# Shaping a nanobody against holo-[acyl-carrier-protein] synthase

The target is bacterial holo-[acyl-carrier-protein] synthase: MLDIEIKGTGIDIIEVSRVNRLIDKYGDDFISKVFTENEWRYCSSKSNPSIHLSLRIAAKEAVAKALGWQKHSIPWKDIEYNVDDEVPKVILNGRLKALAVERGIHKIIVSGTHSKEYAVCNAIAVSK

The starting nanobody, numbered sequentially along its chain, is: EVQLVESGGGLVQAGGSLRLSCVASGIIFGSYFMAWYRQPPGNERDWVATIFTGLALYADSVKGRFTVSRDNAKNTLYLQMNSLEPEDTATYYCWDDESEIWGQGTLVTVSS

Backbone model:
């Protein structure tokens, strides 16, 4: 516990209206490239899916920043924002999981919130 | 005050490559949604590619050949065009969602 080292941080804020325009214009092509099946199932069950989808985008951006991902495109489906418990958790797969292992990152702590107009999420990447 | 300036167009033989740039100047508050369009001679402007916070979306006609990318530090949007075909001949335009402005365009001519 006392030997926890912060390896990186990230924060991102997203306008919900911009996510709405992506959904309206690109539909399933956008959705299938960004969200895992679990994320889509959860968000589409809500009365305003766009707010919850926007939060996932902010979370994925924040996590990528915290991991130090520097390539042009985030492997979006490699980051899953999971809310099965009352506390949101991040599940990493693929190249981002590999990067986390390479950097000695054991856990990513996230906190996100939203309004009608914005979603914001921060991420803290920590060692053991 | 917001301006978009495209560059990098020119004449290239089929199979060749070009990289287009679009430099944004002025205040682009919250501009995470930028796009490339193209207008072939005598035709309407067609969507080519969109970038949203690093997510890239492509028209079917350019998938696998074109790559859109963005350098936020330089406020520059890029379009890497590989395996160019004569059908790619067009004036290419940059578009910014927040300001709803277009650039003036850069001409790409692909000869057979």
């Amino acid at each position: 516990m006392l030997d926890i080292e912060i390896k990186g941080t990230g924060i991102d804020i997203i306008e919900v209206s911009r996510v709405n325009r992506l959904i309206d214009k690109y539909g399933d092509d956008f959705i299938s490239k960004v969200f895992t099946e679990n994320e889509w199932r959860y968000c589409s069950s809500k009365s305003n899916p766009s707010i919850h989808l926007s939060l996932r985008i902010a979370a994925k951006e924040a996590v990528a920043k915290a991991l130090g991902w520097q390539k042009h495109s985030i492997p979006w489906k490699d980051i899953e924002y999971n809310v099965d418990d009352e506390v949101p958790k991040v599940i990493l797969n693929g190249r981002l999981k590999a990067l986390a292992v390479e950097r000695g990152i054991h856990k990513i702590i996230v906190s996100g919130t939203h309004s009608k107009e914005y979603a914001v999420c921060n991420a803290i990447a920590v060692s053991k | 005050e917001v301006q978009l300036v495209e560059s990098g167009g020119g004449l290239v033989q089929a199979g060749g490559s070009l990289r287009l740039s679009c430099v944004a100047s002025g205040i682009i508050f919250g501009s995470y949604f930028m796009a490339w369009y193209r207008q072939p001679p005598g035709n309407e402007r067609d969507w080519v590619a969109t970038i949203f916070t690093g997510l890239a979306l492509y028209a079917d006609s350019v998938k696998g050949r074109f790559t859109v990318s963005r350098d936020n530090a330089k406020n520059t949007l890029y379009l890497q065009m590989n395996s160019l075909e004569p059908e790619d001949t067009a004036t290419y335009y940059c578009w910014d969602d927040e300001s709803e402005i277009w650039g003036q365009g850069t001409l790409v001519t692909v000869s057979s």

Every structure and every verdict on binding here comes from computation, and none from measurement.

## The CDR loops and the target's helices

Round 1 tries F52Y in CDR2, where the binder's phenylalanine rests against target L22 and I57. Predicted binding is about the same, so F52 stays. The variant cannot be placed reliably on the target, leaving the added hydroxyl's role unknown.

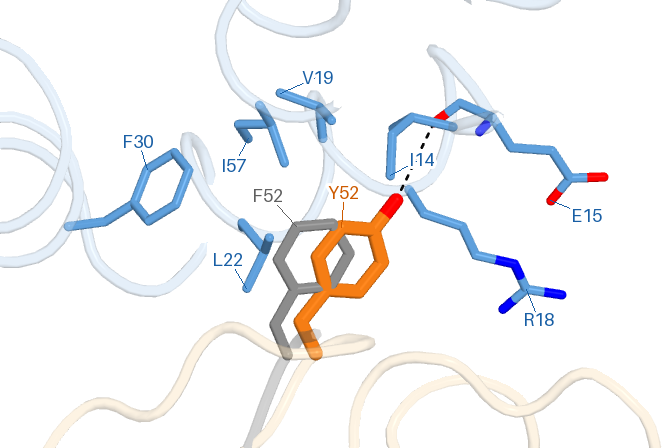
F52Y near target V19, L22 and I57, with the old side chain gray, the new one orange and target residues blue. Only one of the repeated predictions is pictured each time, with dashes for its possible hydrogen bonds; the text follows the consensus of the predictions, so the two can differ.

Round 2 combines L57I/D97S. Binder L57 in CDR2 lies against target Y26, F30 and K33, while D97 in CDR3 forms salt bridges with target R18 and R21. The result is a poorer predicted binder and is dropped. Losing the charge pairing is a plausible cause, but the binding geometry is uncertain and either swap could be responsible.

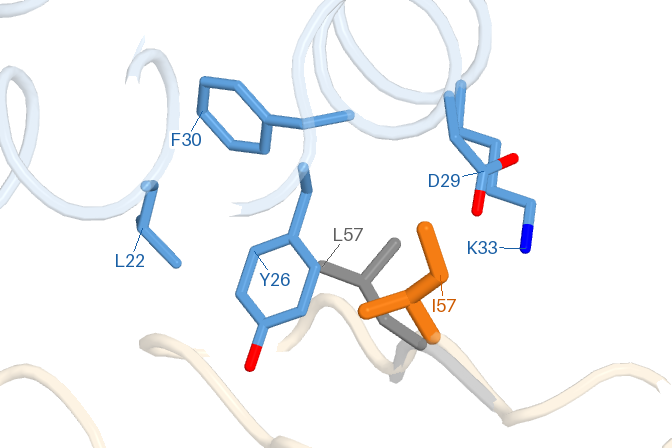
L57I laid onto the earlier design's pose, beside target Y26, F30 and K33.

Round 3 makes F29L/E98D. F29 in CDR1 only grazes target R18, whereas E98 in CDR3 forms a salt bridge with it. The pair makes no real difference to predicted binding and is set aside. Aspartate keeps the charge on a shorter arm, though the model is too uncertain to say whether the bridge survives.

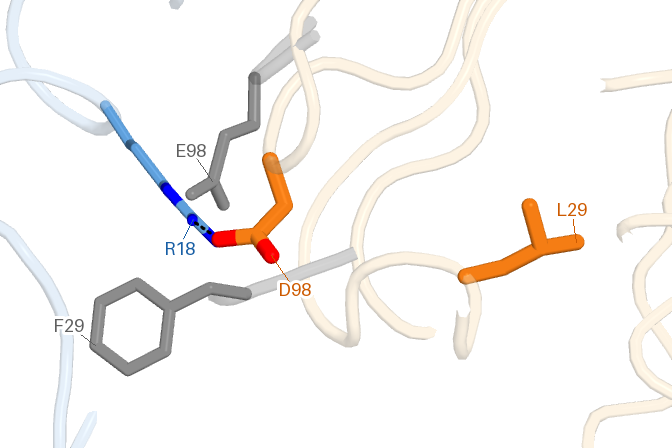
E98D and F29L with target R18.

Round 4 brings G54S/L57F to CDR2. The glycine's backbone hydrogen-bonds to target S73, and the leucine touches target Y26, F30 and K33. This is a comparable predicted binder, and neither swap is kept. The serine makes only glancing contacts, while the phenylalanine trades target K33 for L22, so gains and losses may cancel.

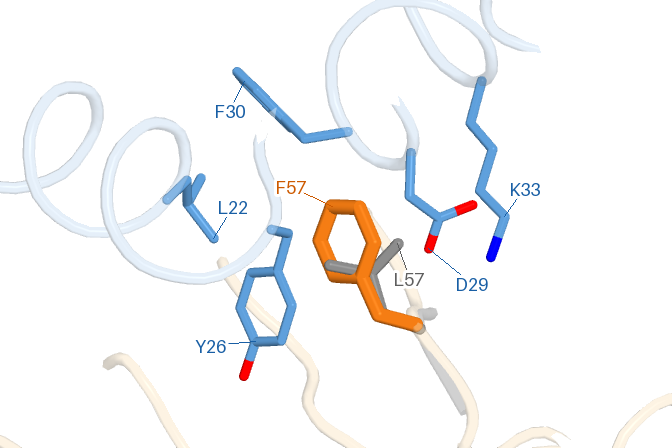
L57F among target L22, Y26, F30 and K33.

In round 5, F52I/A56P replaces the CDR2 ring that meets target L22 and I57, along with an alanine that brushes target K33. A poorer predicted binder comes out and is discarded. No dependable structure shows why: isoleucine may fill the ring's space badly, or proline may constrain the loop.

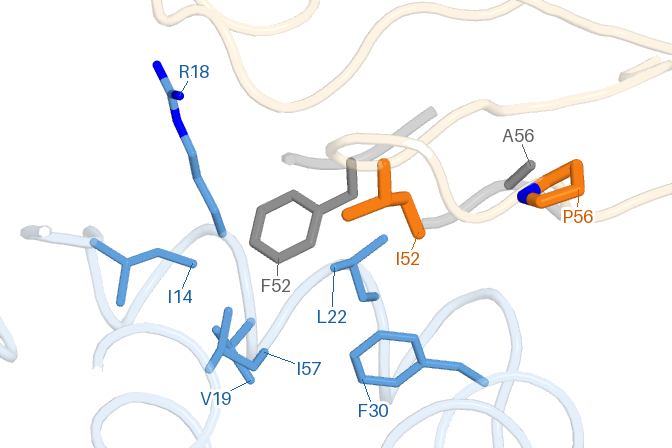
F52I and A56P, with target residues including L22, F30 and I57.

## CDR1 and the neighboring CDR2 turn

Round 6 tests F33M, at a CDR1 ring that leans on target L22. The variant is neither a better nor a poorer predicted binder, so the starting design stands. Flexible methionine may be a comparable hydrophobic substitute, but its placement is unresolved.

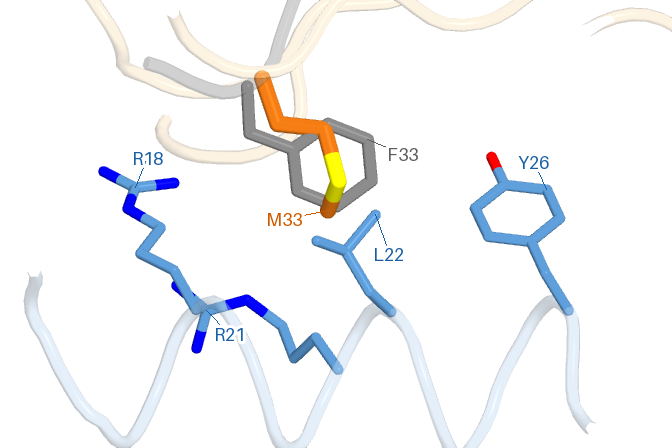
F33M beside target R18, R21, L22 and Y26.

Round 7 changes the CDR2 turn with T53A/G54H. The threonine hydrogen-bonds to target E61, and the glycine's backbone to target S73. Predicted binding holds level, and the pair is not adopted. Alanine gives up the bond to target E61, while histidine makes its own and settles against target H72, I74 and W76. One swap may be compensating for the other.

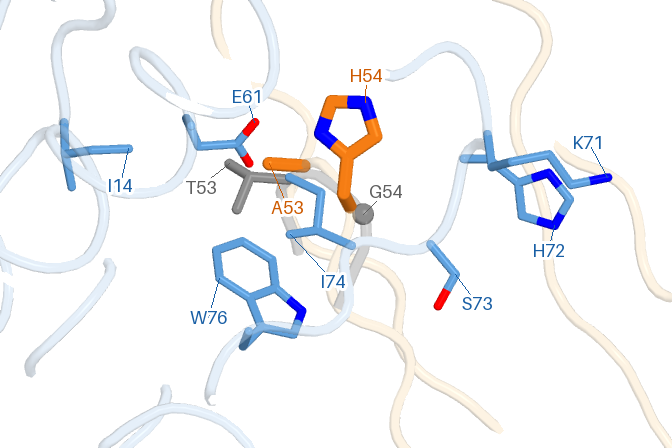
G54H and T53A near target E61, H72, S73, I74 and W76.

Round 8 introduces G30M at a CDR1 glycine that skims target R18. It yields an equivalent predicted binder and is left behind. Although binder Y32 now touches target I14, the methionine finds no lasting partner, which suggests that its bulk goes unused.

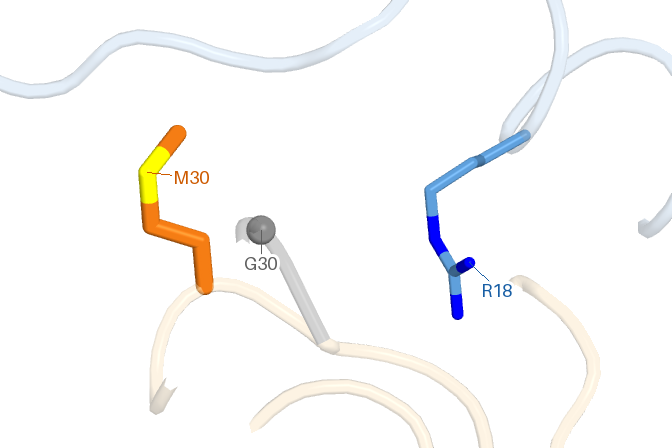
G30M with target R18.

Round 9 pairs S31G/F33I in CDR1, where the serine lightly touches target R18 and the phenylalanine meets target L22. This is a better predicted binder and becomes the best design so far. Binder I33 contacts both target R18 and L22, binder Y32 comes to rest on R18, and the glycine remains peripheral. A compact, branched side chain may let the loop sit more snugly, though this round cannot separate the two swaps.

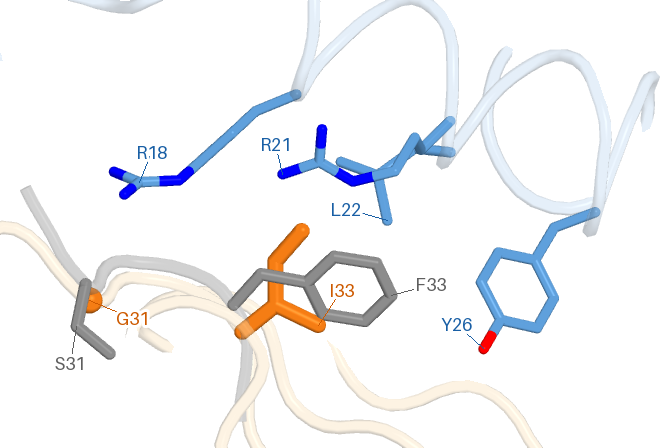
F33I and S31G facing target R18, R21, L22 and Y26.

## CDR2 and the target's aromatic residues

Round 10 adds G54A to that design, in which the glycine has only faint contact with target H72 and S73. The methyl group makes for a better predicted binder, and it is carried forward. Binder A54 nestles against target I74 and W76, and its backbone hydrogen-bonds to target E61. It probably fills a small gap while leaving binder T53 in place. Serine and histidine brought no gain here, but each came with a second swap.

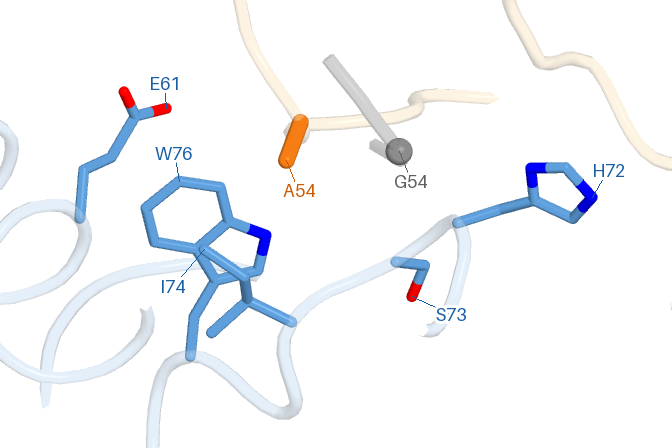
G54A beside target E61, H72, S73, I74 and W76.

Round 11 tries T50L, at a CDR2 threonine that both touches and hydrogen-bonds to target Y26. The variant is a far poorer predicted binder, so T50 stays. Leucine contacts target L22 and Y26, and binder E98 gains a salt bridge to target R21, but the hydrogen bond is gone. Extra hydrophobic contact apparently cannot replace a polar partner for the tyrosine, and the larger side chain may also crowd it.

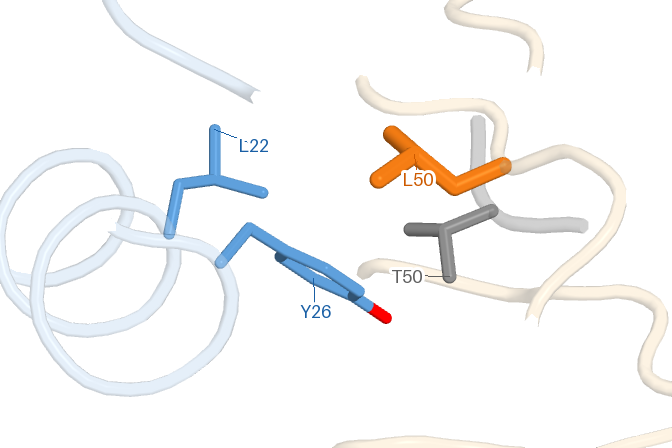
T50L with target L22 and Y26.

Round 12 makes L55I in CDR2, where leucine sits among target F30, K33, V34 and W76. The outcome is a far better predicted binder, now the best design so far. Isoleucine keeps target F30, V34 and W76 and exchanges K33 for target I57, while binder F52 gains contact with target V19. Leucine and isoleucine are isomers, so the likely reason is shape: branching nearer the backbone seems to suit this hydrophobic pocket.

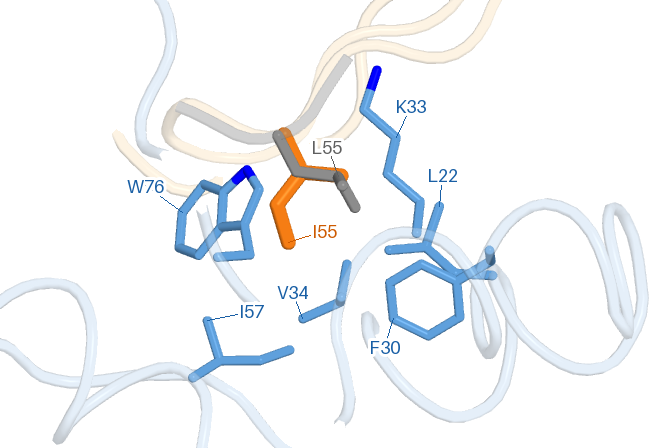
L55I among target F30, K33, V34, I57 and W76.

## Around the target's charged side chains

Round 13 combines Y32R/A56T. The CDR1 tyrosine lies on target R18, and the CDR2 alanine now has a backbone hydrogen bond to target K33. Together they give a better predicted binder, and both are kept. Threonine retains the backbone bond and also hydrogen-bonds to the lysine through its side chain. Meanwhile, binder R32 sits near target R18 and binder E98 near target E15, both like-charge pairings. The new bond may outweigh those repulsions, but neither swap is tested alone.

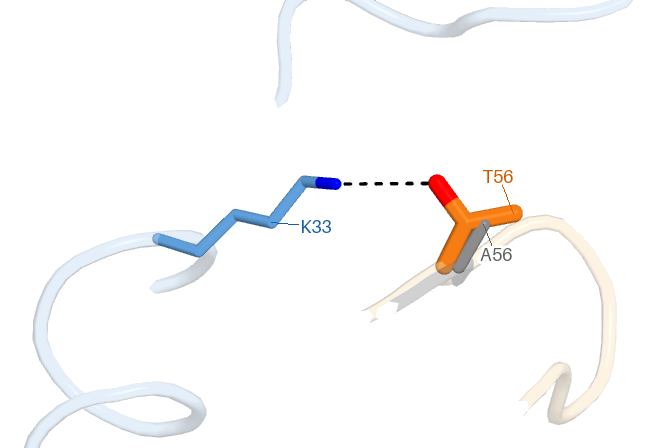
A56T with target K33.

In round 14, T53N alters the CDR2 threonine that hydrogen-bonds to target E61. Predicted binding is essentially unchanged, and threonine remains. Asparagine makes the same kinds of contact, although binder A54 loses its backbone bond to the glutamate. Either polar side chain appears able to serve here.

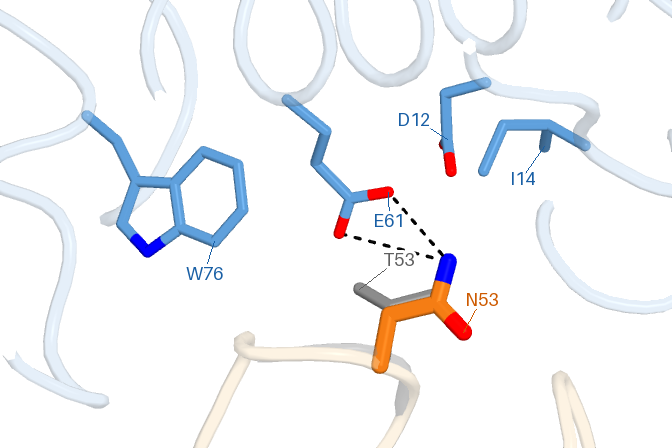
T53N near target D12, I14, E61 and W76.

## The target helix from R18 to Y26

Round 15 restores the original CDR1 ring with I33F, replacing an isoleucine that touches target R18 and L22. This produces a far poorer predicted binder and is rejected. The ring loses R18 and lies instead against target R21, L22, K25 and Y26, so broader contact need not mean a better fit. With binder G31 held constant, the comparison shows that isoleucine itself matters in this design, probably through its compact shape.

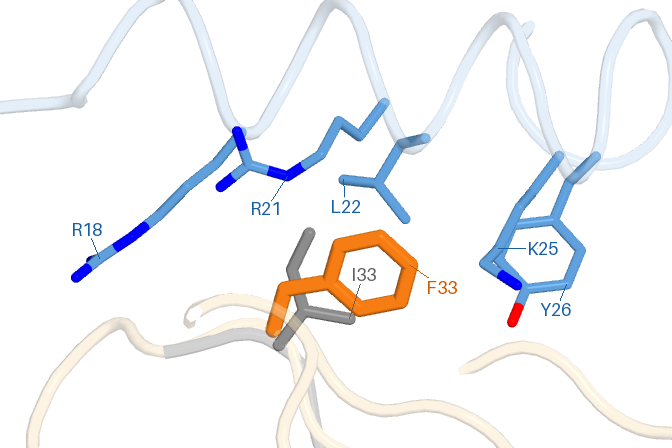
I33F along target R18, R21, L22, K25 and Y26.

Round 16 puts I33K at the same contact with target R18 and L22. Against the best design so far, it is a much poorer predicted binder, and isoleucine stays. There is no trustworthy placement to inspect, but a positive charge would plausibly be unwelcome beside the target's hydrophobic L22 and basic R18, R21 and K25.

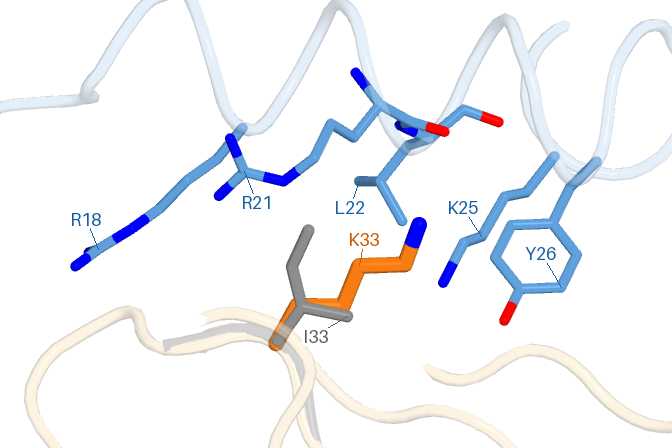
I33K laid onto the earlier design's pose, with target R18, R21, L22, K25 and Y26.

Round 17 tests D97E in CDR3, where aspartate now forms salt bridges with target R21 and K25. The two versions are similar predicted binders, so D97 is retained. Glutamate holds on to R21 but loses the K25 bridge, suggesting that the negative charge matters more than its exact reach.

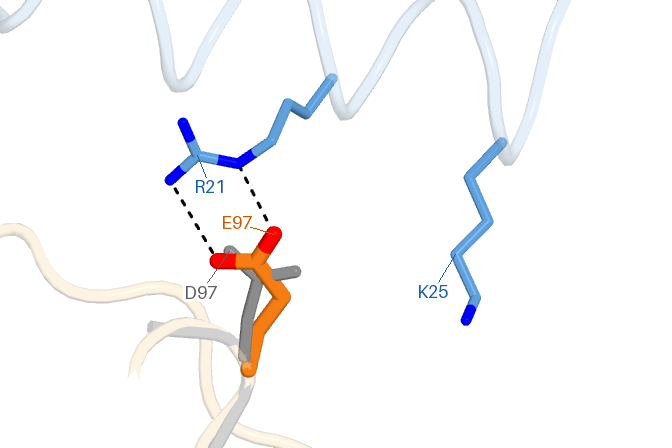
D97E with target R21 and K25.

## The whole interface

The best design overall carries S31G/Y32R/F33I/G54A/L55I/A56T. It is a far better predicted binder than the start, with a confidently modelled interface.

Its sequence is: EVQLVESGGGLVQAGGSLRLSCVASGIIFGGRIMAWYRQPPGNERDWVATIFTAITLYADSVKGRFTVSRDNAKNTLYLQMNSLEPEDTATYYCWDDESEIWGQGTLVTVSS

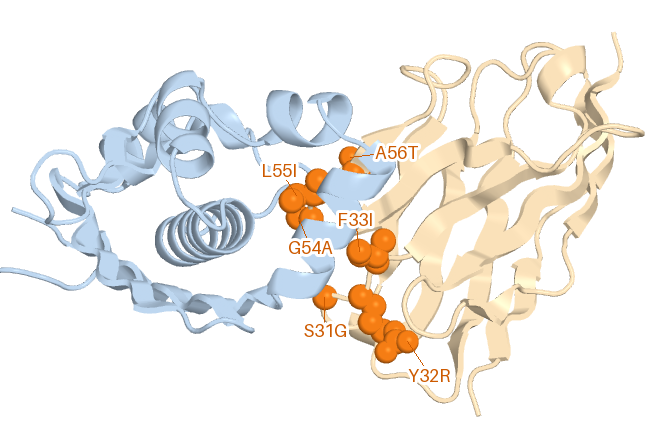
The final complex, with the target pale blue, the binder pale orange and side chains that differ from the start as orange spheres.

The predictions favor a closely fitted hydrophobic center. On the binder, that means isoleucine at 33 against target R18 and L22, isoleucine at 55 among target F30, V34, I57 and W76, and a small alanine at 54 beside target I74 and W76. Binder F52 and L57 complete this surface.

Around it, they favor specific polar partners: binder T50 for target Y26, a hydrogen-bond donor at binder 53 for target E61, and acidic residues at binder 97 and 98 for target R18, R21 and K25. Binder T56 suits target K33, though it, G31 and R32 are supported only as members of paired swaps.

The clearest things to avoid on the binder are phenylalanine or lysine at 33 and leucine in place of the hydrogen-bonding threonine at 50. The pairs L57I/D97S and F52I/A56P also weaken predicted binding.